A glutamate on one strand of the target stood out at the binding site, because three side chains of the starting antibody met it at once. The target was a DUF721 domain-containing protein from the Bacteroidota/Chlorobiota group, possibly a single domain of it, and the binder was an antibody Fv.

Target sequence: MPADGPRPLGEVLKEVIDELGVQEEVDEARVVETWASLAGEKINSVTESAWMKGSTLYVKITSAAWRQELHMNRRKWRDRLNGALEAELVDEIVFR

Starting design: VH: QVQLVQSGAEVKKPGSSVKVSCKASGYTFTDHNIHWVRQAPGQGLEWIGYIFPVIGYTEYNQKFKDKATITADESTNTAYMELSSLRSEDTAVYYCARGKGYLKYWGQGTLVTVSS VL: DIQMTQSPSTLSASVGDRVTITCSASSSVLSVHWYQQKPGKAPKLLIYTTSNLASGVPARFSGSGSGTEFTLTISSLQPDDFATYYCHQNYSSDSTFGQGTKVEVK

The predicted pose of the binder on its target:
């Protein structure tokens, strides 16, 4: 066997993703997609947009009543979201 | 490159207060929380609290609620921690740290010594 | 408050040994993070989210666990690995560290 045999593809790919900084963008897409799945039809129907900035998920809500209710429960939603993600990717959620 | 640079060592008398600074660079300051962690001599790490700079929201370890006050100044990209009513048991190295739920970036630490 | 208890508090080992450090949470946590600290220096992240190696960390380090029981393993201890290790949880803004495990020369 060669002393320095070929490296597993998954290992090389992960290193390339980390070096290019693409992992952060992949994680952000997962967060936004998972939020939409958790929020359900009712909340999504009053959602204009959602995006990550740093470790914060921003969700733009068109209904003032829904915005207030979501805000009051923002830490509960964050914990459910991170639970579904199986990773602590979101530090804060801001409903605006 | 992300950096957290803390203010220098302090020697304080019991009953006084101290304000430690943590200047952040290499990222958008409001994108991440800043945590404070202390380590008394020969002891382990203790989490003090954090600040979410976007809205000024803070959370504290119950142990430190009456001891520490965490603030941030967006215009200077600086977080602060003020310790009040200092006692000898407040002698410790105080760290600021940033991350995504895990603390990837750490300041160099600030030694606060409380002695009469 | 979720308490994190590390075992052992101190561990004497030789270069080449397999080292295992455990971290027990008082209630279920999502994941645990591990830090290495050497005297006079800030902690350094080793493992995040239970099992992911931080950038630049040697492959001899690994993490596992779920619920309330987590482990850090060093498969073959090297001279650079004599240090103090801390587990950390940050679930639900209730951030806590274990009390630390000092790995020292036998």
């Amino acid at each position: 066997m060669p002393a320095d045999g070929p490296r597993p593809l998954g290992e090389v790919l992960k290193e390339v993703i980390d070096e290019l900084g693409v992992q952060e963008e992949v994680d952000e897409a997962r967060v936004v997609e998972t939020w939409a799945s958790l929020a359900g039809e009712k909340i999504n129907s009053v959602t204009e947009s959602a995006w990550m900035k740093g470790s914060t998920l921003y969700v733009k809500i068109t209904s003032a009543a829904w915005r207030q209710e979501l805000h009051m429960n923002r830490r509960k939603w964050r914990d459910r979201l991170n639970g579904a993600l199986e990773a602590e990717l979101v530090d804060e959620i801001v409903f605006r | 490159q992300v950096q957290l640079v803390q203010s220098g060592a302090e020697v304080k008398k019991p009953g006084s207060s101290v304000k430690v600074s943590c200047k952040a660079s290499g990222y958008t300051f409001t994108d991440h929380n800043i945590h404070w962690v202390r380590q008394a001599p020969g002891q382990g790490l203790e989490w003090i609290g954090y600040i979410f700079p976007v809205i000024g929201y803070t959370e504290y370890n119950q142990k430190f609620k009456d001891k520490a006050t965490i603030t941030a100044d967006e215009s200077t990209n600086t977080a602060y921690m003020e310790l009040s009513s200092l006692r000898s048991e407040d002698t410790a190295v105080y760290y600021c740290a940033r991350g995504k739920g895990y603390l990837k970036y750490w300041g160099q630490g600030t030694l606060v010594t409380v002695s009469s | 408050d979720i308490q994190m208890t590390q075992s052992p508090s101190t561990l004497s080992a030789s270069v080449g040994d397999r080292v295992t450090i455990t971290c027990s949470a008082s209630s279920s946590v999502l994941s645990v993070h591990w830090y290495q600290q050497k005297p006079g220096k800030a902690p350094k992240l080793l493992i995040y989210t239970t099992s992911n190696l931080a950038s630049g960390v040697p492959a001899r380090f690994s993490g596992s666990g779920s619920g309330t029981e987590f482990t850090l393993t060093i498969s073959s201890l090297q001279p650079d690995d004599f240090a103090t290790y801390y587990c950390h949880q940050n679930y639900s803004s209730d951030s806590t560290f274990g009390q630390g495990t000092k790995v020292e020369v036998k």

All structures and binding outcomes described here were computational estimates, and none was measured. Numbering runs sequentially along each chain and follows no antibody scheme. Antibody residues are marked VH or VL, and unmarked residues belong to the target.

That glutamate was E92, which hydrogen-bonded to VH N33 and VH Y50 and lay against VH F52. Nearby, CDR-H1 covered K53 and the G54–S55 loop, while CDR-H3 reached D91 and formed a salt bridge from VH K100 to E24. VL lay along the E86–E88 loop and the helix carrying R78 and N82. Each variant made one replacement in the current lead, initially the starting design, and was compared with it.

## Variant 1: VH H32L

The replacement VH H32L, in CDR-H1, was predicted to diminish binding sharply. The histidine had rested against G54 and hydrogen-bonded to S55. Leucine has no polar side-chain atoms to make such a bond, which may explain the loss. However, the variant could not be placed reliably on the target, so its contacts remained unknown. The histidine was kept.

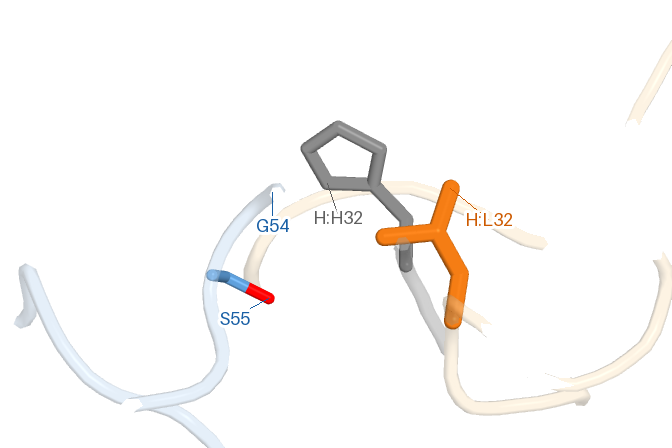
VH H32L near target G54 and S55, with the old side chain in gray, the new one in orange and target residues in blue. In every panel, a dashed line is a polar contact in that particular model; the discussion ignores those that don't recur across predictions.

## Variant 2: VH D31E

With VH D31E, at the neighboring position, predicted binding was reduced. The aspartate had touched K53 and G54, formed a salt bridge with K53 and shared a backbone-to-backbone hydrogen bond with S55. Glutamate preserved all of this except the salt bridge. The charge was the same, so the extra methylene probably carried the carboxylate out of position. The starting design remained the current lead.

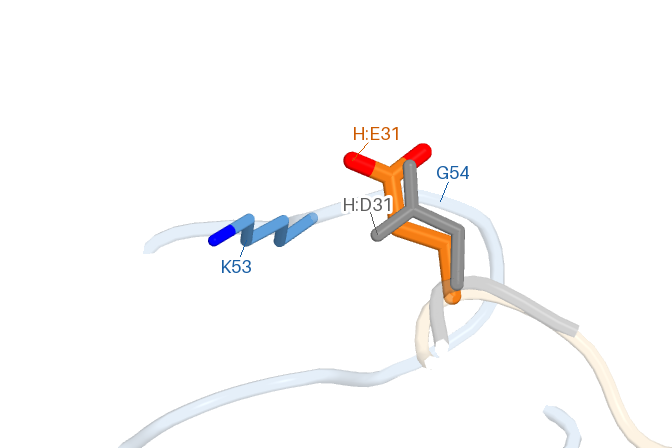
VH D31E beside target K53 and G54, with the old binder laid onto the new pose.

## Variant 3: VH F52L

In CDR-H2, VH F52L was expected to reduce affinity greatly. The phenylalanine ring had lain across T56, E92 and V94 on the target's strands. Leucine is also hydrophobic, but it is smaller and branched, and may have been unable to cover that surface. No dependable model of the complex emerged to confirm this, and the replacement was dropped.

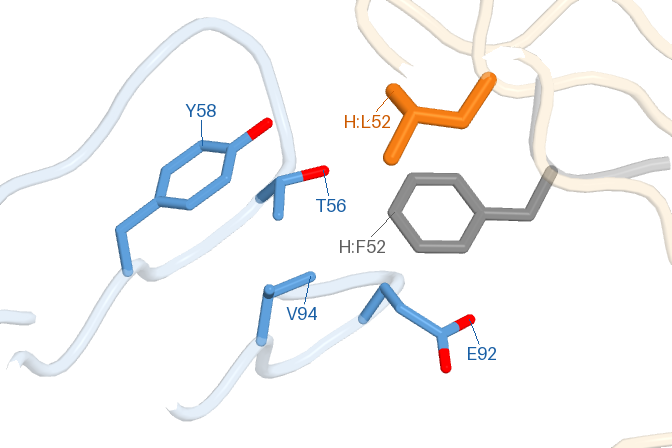
VH F52L with target T56, Y58, E92 and V94.

## Variant 4: VH G99K

VH G99K, in CDR-H3, was predicted to boost binding. Glycine had only grazed S55 and D91, whereas lysine lay against D91 and formed a salt bridge with it. Elsewhere, VH D31 gained another backbone hydrogen bond to S55 and VH H32 settled against that serine, although VL S93 lost its hydrogen bond to R78. The likeliest source of the gain was a positive partner for the acidic D91, perhaps helped by the closer fit of CDR-H1. This variant became the current lead.

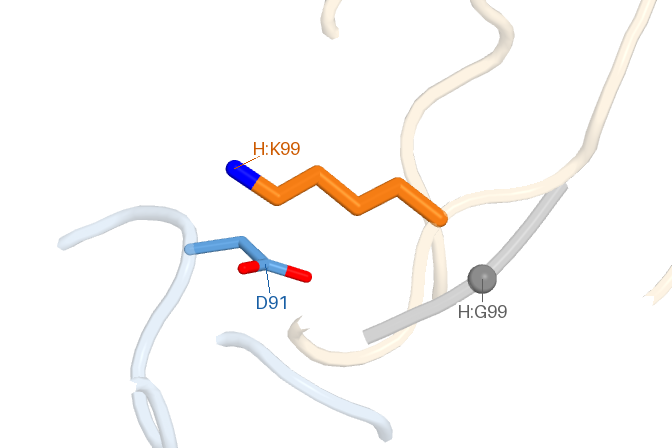
VH G99K next to target D91.

## Variant 5: VH K99Y

Predicted binding was reduced when VH K99Y exchanged that lysine for tyrosine. The ring still touched D91 but, being uncharged, could not form the salt bridge. The two recent CDR-H1 contacts with S55 disappeared, as did the packing of VH N33 against E92, while VL L30 gained contact with E88. The comparison suggested that lysine contributed through its charge and did more than fill space. It stayed in the current lead.

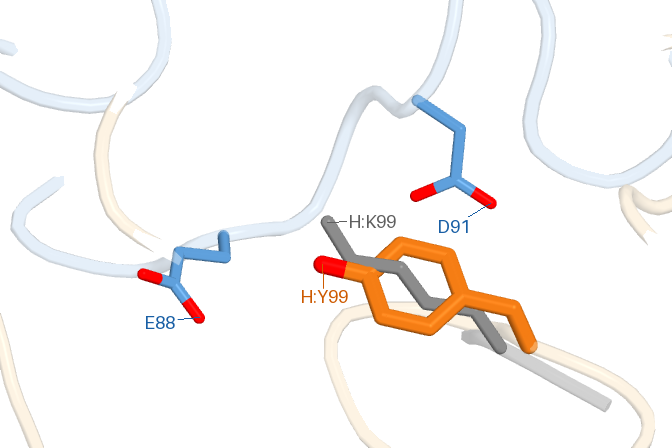
VH K99Y with target E88 and D91.

## Variant 6: VH G101Y

Further along CDR-H3, VH G101Y was expected to reduce affinity. The glycine had hydrogen-bonded to D91 through its backbone. Tyrosine retained that bond and added contacts with S55, E88 and L89, so the contacts alone did not explain the decline. One possibility was that the loop needed the backbone freedom or small size of glycine, which was kept.

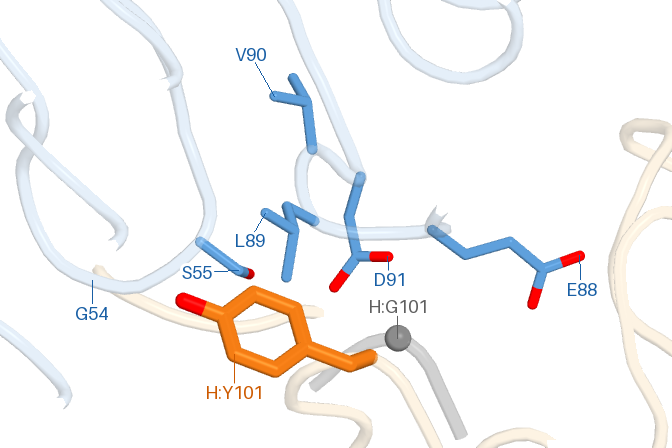
VH G101Y among target G54, S55, E88, L89, V90 and D91.

## Variant 7: VH F52L with VH K99

Made this time in the current lead carrying VH K99, VH F52L was again predicted to diminish binding greatly. Here the contacts could be examined: leucine touched E92 but missed T56 and V94, both of which phenylalanine had reached. VH N33 also lost its hydrogen bond and packing with E92, and VH H32 no longer lay against S55. New packing of VH Y50 on E92 and VH E59 on R75 did not compensate. The retained phenylalanine appeared both to cover the strand surface and to hold its neighbors in place.

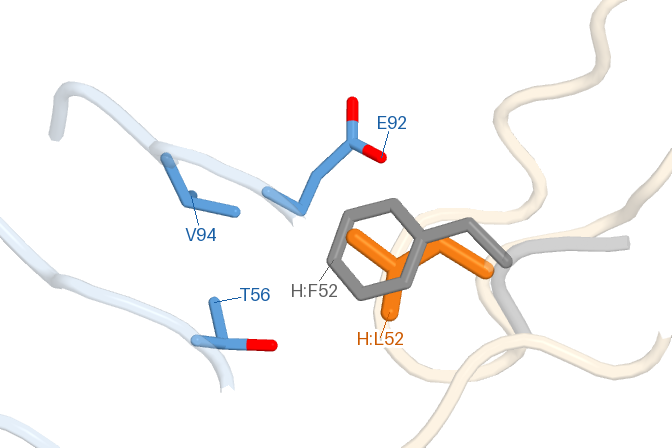
VH F52L against target T56, E92 and V94.

## Variant 8: VH D31S

After the CDR-H1 replacement VH D31S, predicted binding was reduced. Serine still touched K53 and kept the backbone-to-backbone bond with S55, but it lost the salt bridge, the G54 contact and the second bond to S55. The longer glutamate and the neutral serine had now both broken the pairing with K53, suggesting that this position needed the charge and the length of aspartate together. The current lead stood.

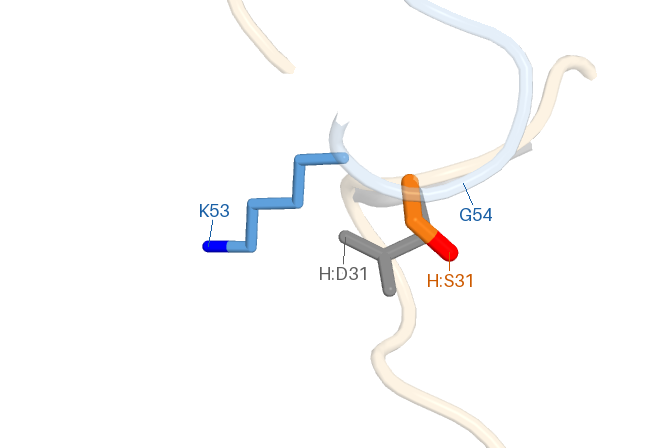
VH D31S beside target K53 and G54.

## Variant 9: VH I55L

VH I55L, in CDR-H2, left predicted binding essentially unchanged. Isoleucine had only brushed R74, and leucine made no consistent contact with the target, although VH E59 came to rest against R75. Exchanging two similar hydrophobic side chains at the rim evidently altered little, and the replacement was not carried forward.

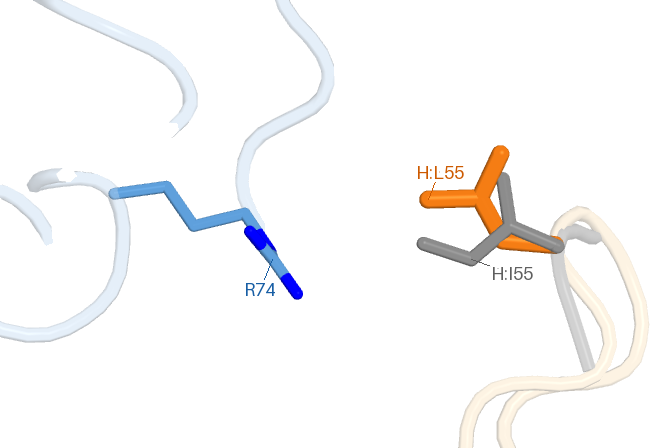
VH I55L near target R74.

## Variant 10: VH G101S

The CDR-H3 replacement VH G101S was predicted to diminish binding. Serine touched E88 and hydrogen-bonded to its backbone, but the glycine's bond to D91 was gone, along with one bond from VH D31 to S55. Even a small side chain seemed to disturb the fit of this loop, so glycine remained.

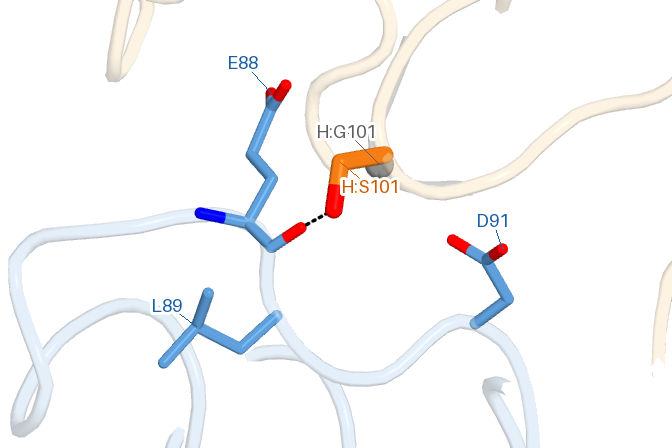
VH G101S with target E88, L89 and D91.

## Variant 11: VL S92H

Predicted binding was about the same with VL S92H, in CDR-L3. Serine had made only glancing contact with R78 and D79, and the larger histidine did likewise. The position appeared to have room for the ring without offering it a firm partner. The current lead kept serine.

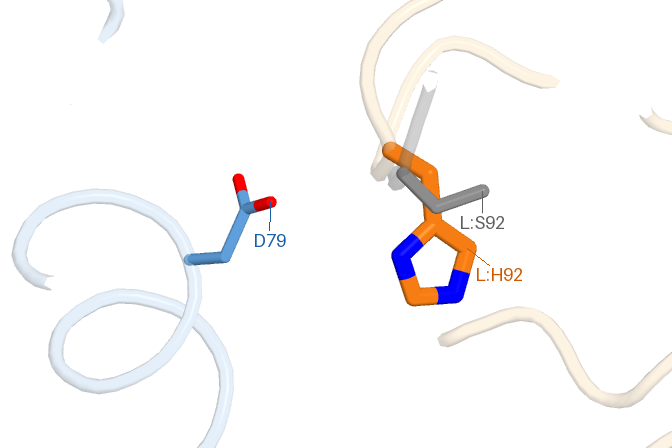
VL S92H near target D79.

## Variant 12: VH Y50N

VH Y50N, in CDR-H2, was expected to reduce affinity severely. Tyrosine had hydrogen-bonded to E92. Asparagine can also donate hydrogen bonds, but it is much shorter and scarcely reached the glutamate. The acidic VH E59 now sat close to E92, a probable source of repulsion, and backbone bonds from VH D31 to S55 and from VH G101 to D91 were lost. Tyrosine was retained, and its value may have lain in both delivering a hydroxyl and keeping two negative charges apart.

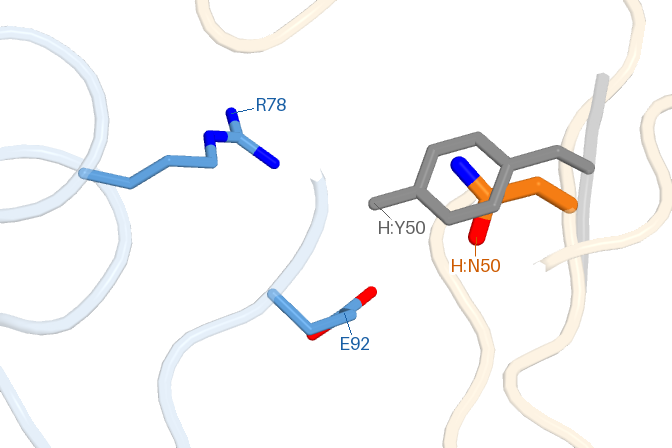
VH Y50N with target R78 and E92.

## Variant 13: VH I55D

At the rim of CDR-H2, VH I55D was expected to enhance affinity. Like isoleucine, aspartate only brushed R74, and no salt bridge formed. The one new contact was in the other chain, a hydrogen bond from VL S92 to D79, so local contacts did not account for the gain. A negative charge near R74 and R75 may have provided longer-range attraction, which would fit the lack of effect from neutral leucine. This variant became the current lead, carrying VH D55 together with VH K99.

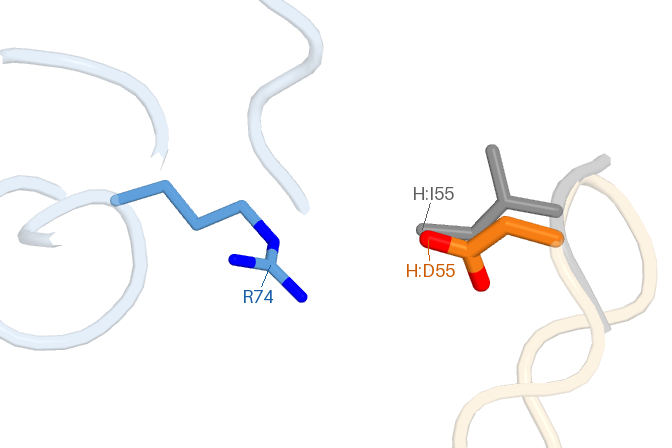
VH I55D near target R74.

## Variant 14: VH G101Y with VH D55

When VH G101Y was made in the new current lead, predicted binding was reduced once more. This time tyrosine touched only L89, and the backbone bond to D91 was lost. CDR-H1 also gave up two contacts with S55, and VL L30 left E86. Every replacement tried here had fared worse than glycine, whether or not the D91 bond survived, which pointed to a constraint on space or loop shape. Glycine stayed.

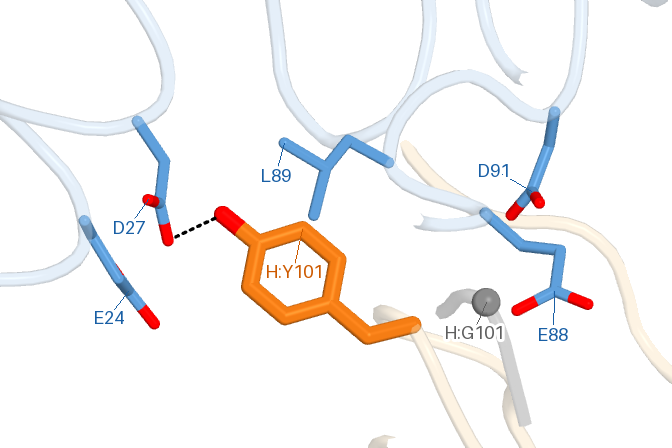
VH G101Y with target E24, D27, E88, L89 and D91.

## Variant 15: VH Y57E

In CDR-H2, VH Y57E was predicted to diminish binding. Tyrosine had lain against R75. Glutamate instead formed a salt bridge with R74, while VH E59 packed against R75 and paired with its charge. Yet VH Y50 lost its hydrogen bond to E92, and CDR-H1 lost two contacts with S55. Two new salt bridges at the edge apparently could not repay the loss of the ring and the loosening at the center, and the replacement was dropped.

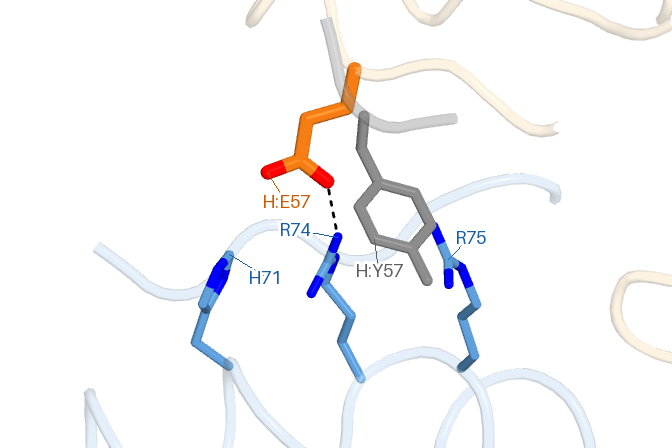
VH Y57E with target H71, R74 and R75.

## The resulting design

The best design overall was variant 13, which combined VH G99K and VH I55D. Its predicted binding was greatly improved over the start, although the modelled interface was only moderately confident.

Final design: VH: QVQLVQSGAEVKKPGSSVKVSCKASGYTFTDHNIHWVRQAPGQGLEWIGYIFPVDGYTEYNQKFKDKATITADESTNTAYMELSSLRSEDTAVYYCARKKGYLKYWGQGTLVTVSS VL: DIQMTQSPSTLSASVGDRVTITCSASSSVLSVHWYQQKPGKAPKLLIYTTSNLASGVPARFSGSGSGTEFTLTISSLQPDDFATYYCHQNYSSDSTFGQGTKVEVK

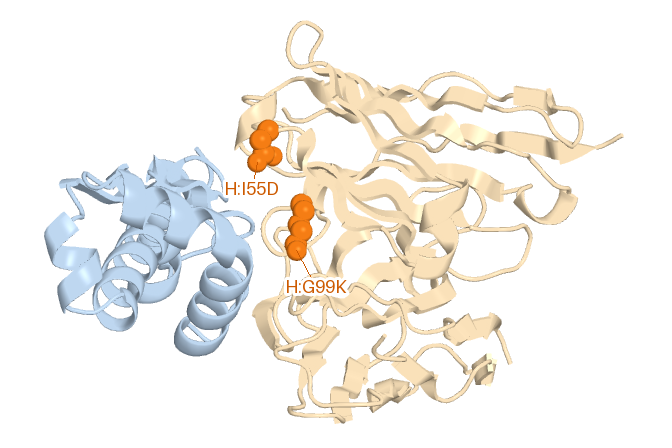
The whole final complex, with the target in pale blue, the binder in pale orange and the side chains that differ from the start as orange spheres.

## What the predictions favored

The largest predicted losses came from replacing VH H32, VH Y50 and VH F52, marking the G54–S55 loop and the strand surface around E92 as the likely core of the interface. There the predictions favored a histidine able to hydrogen-bond to S55, a tyrosine long enough to reach E92, and an aromatic ring spanning E92 and V94.

Around that core, they favored well-placed charges: aspartate at VH 31 for K53, lysine at VH 99 for D91 and, for less certain reasons, aspartate at VH 55 near R74. They also preferred glycine at VH 101 and tyrosine at VH 57 against R75. VL 92 tolerated serine or histidine, while the other VL contacts, VH N33 and VH K100 went untested.

The predictions argued against shrinking the core rings, lengthening or neutralizing VH D31, adding a side chain at VH 101, and gaining peripheral salt bridges at the cost of the contacts with E92 and S55.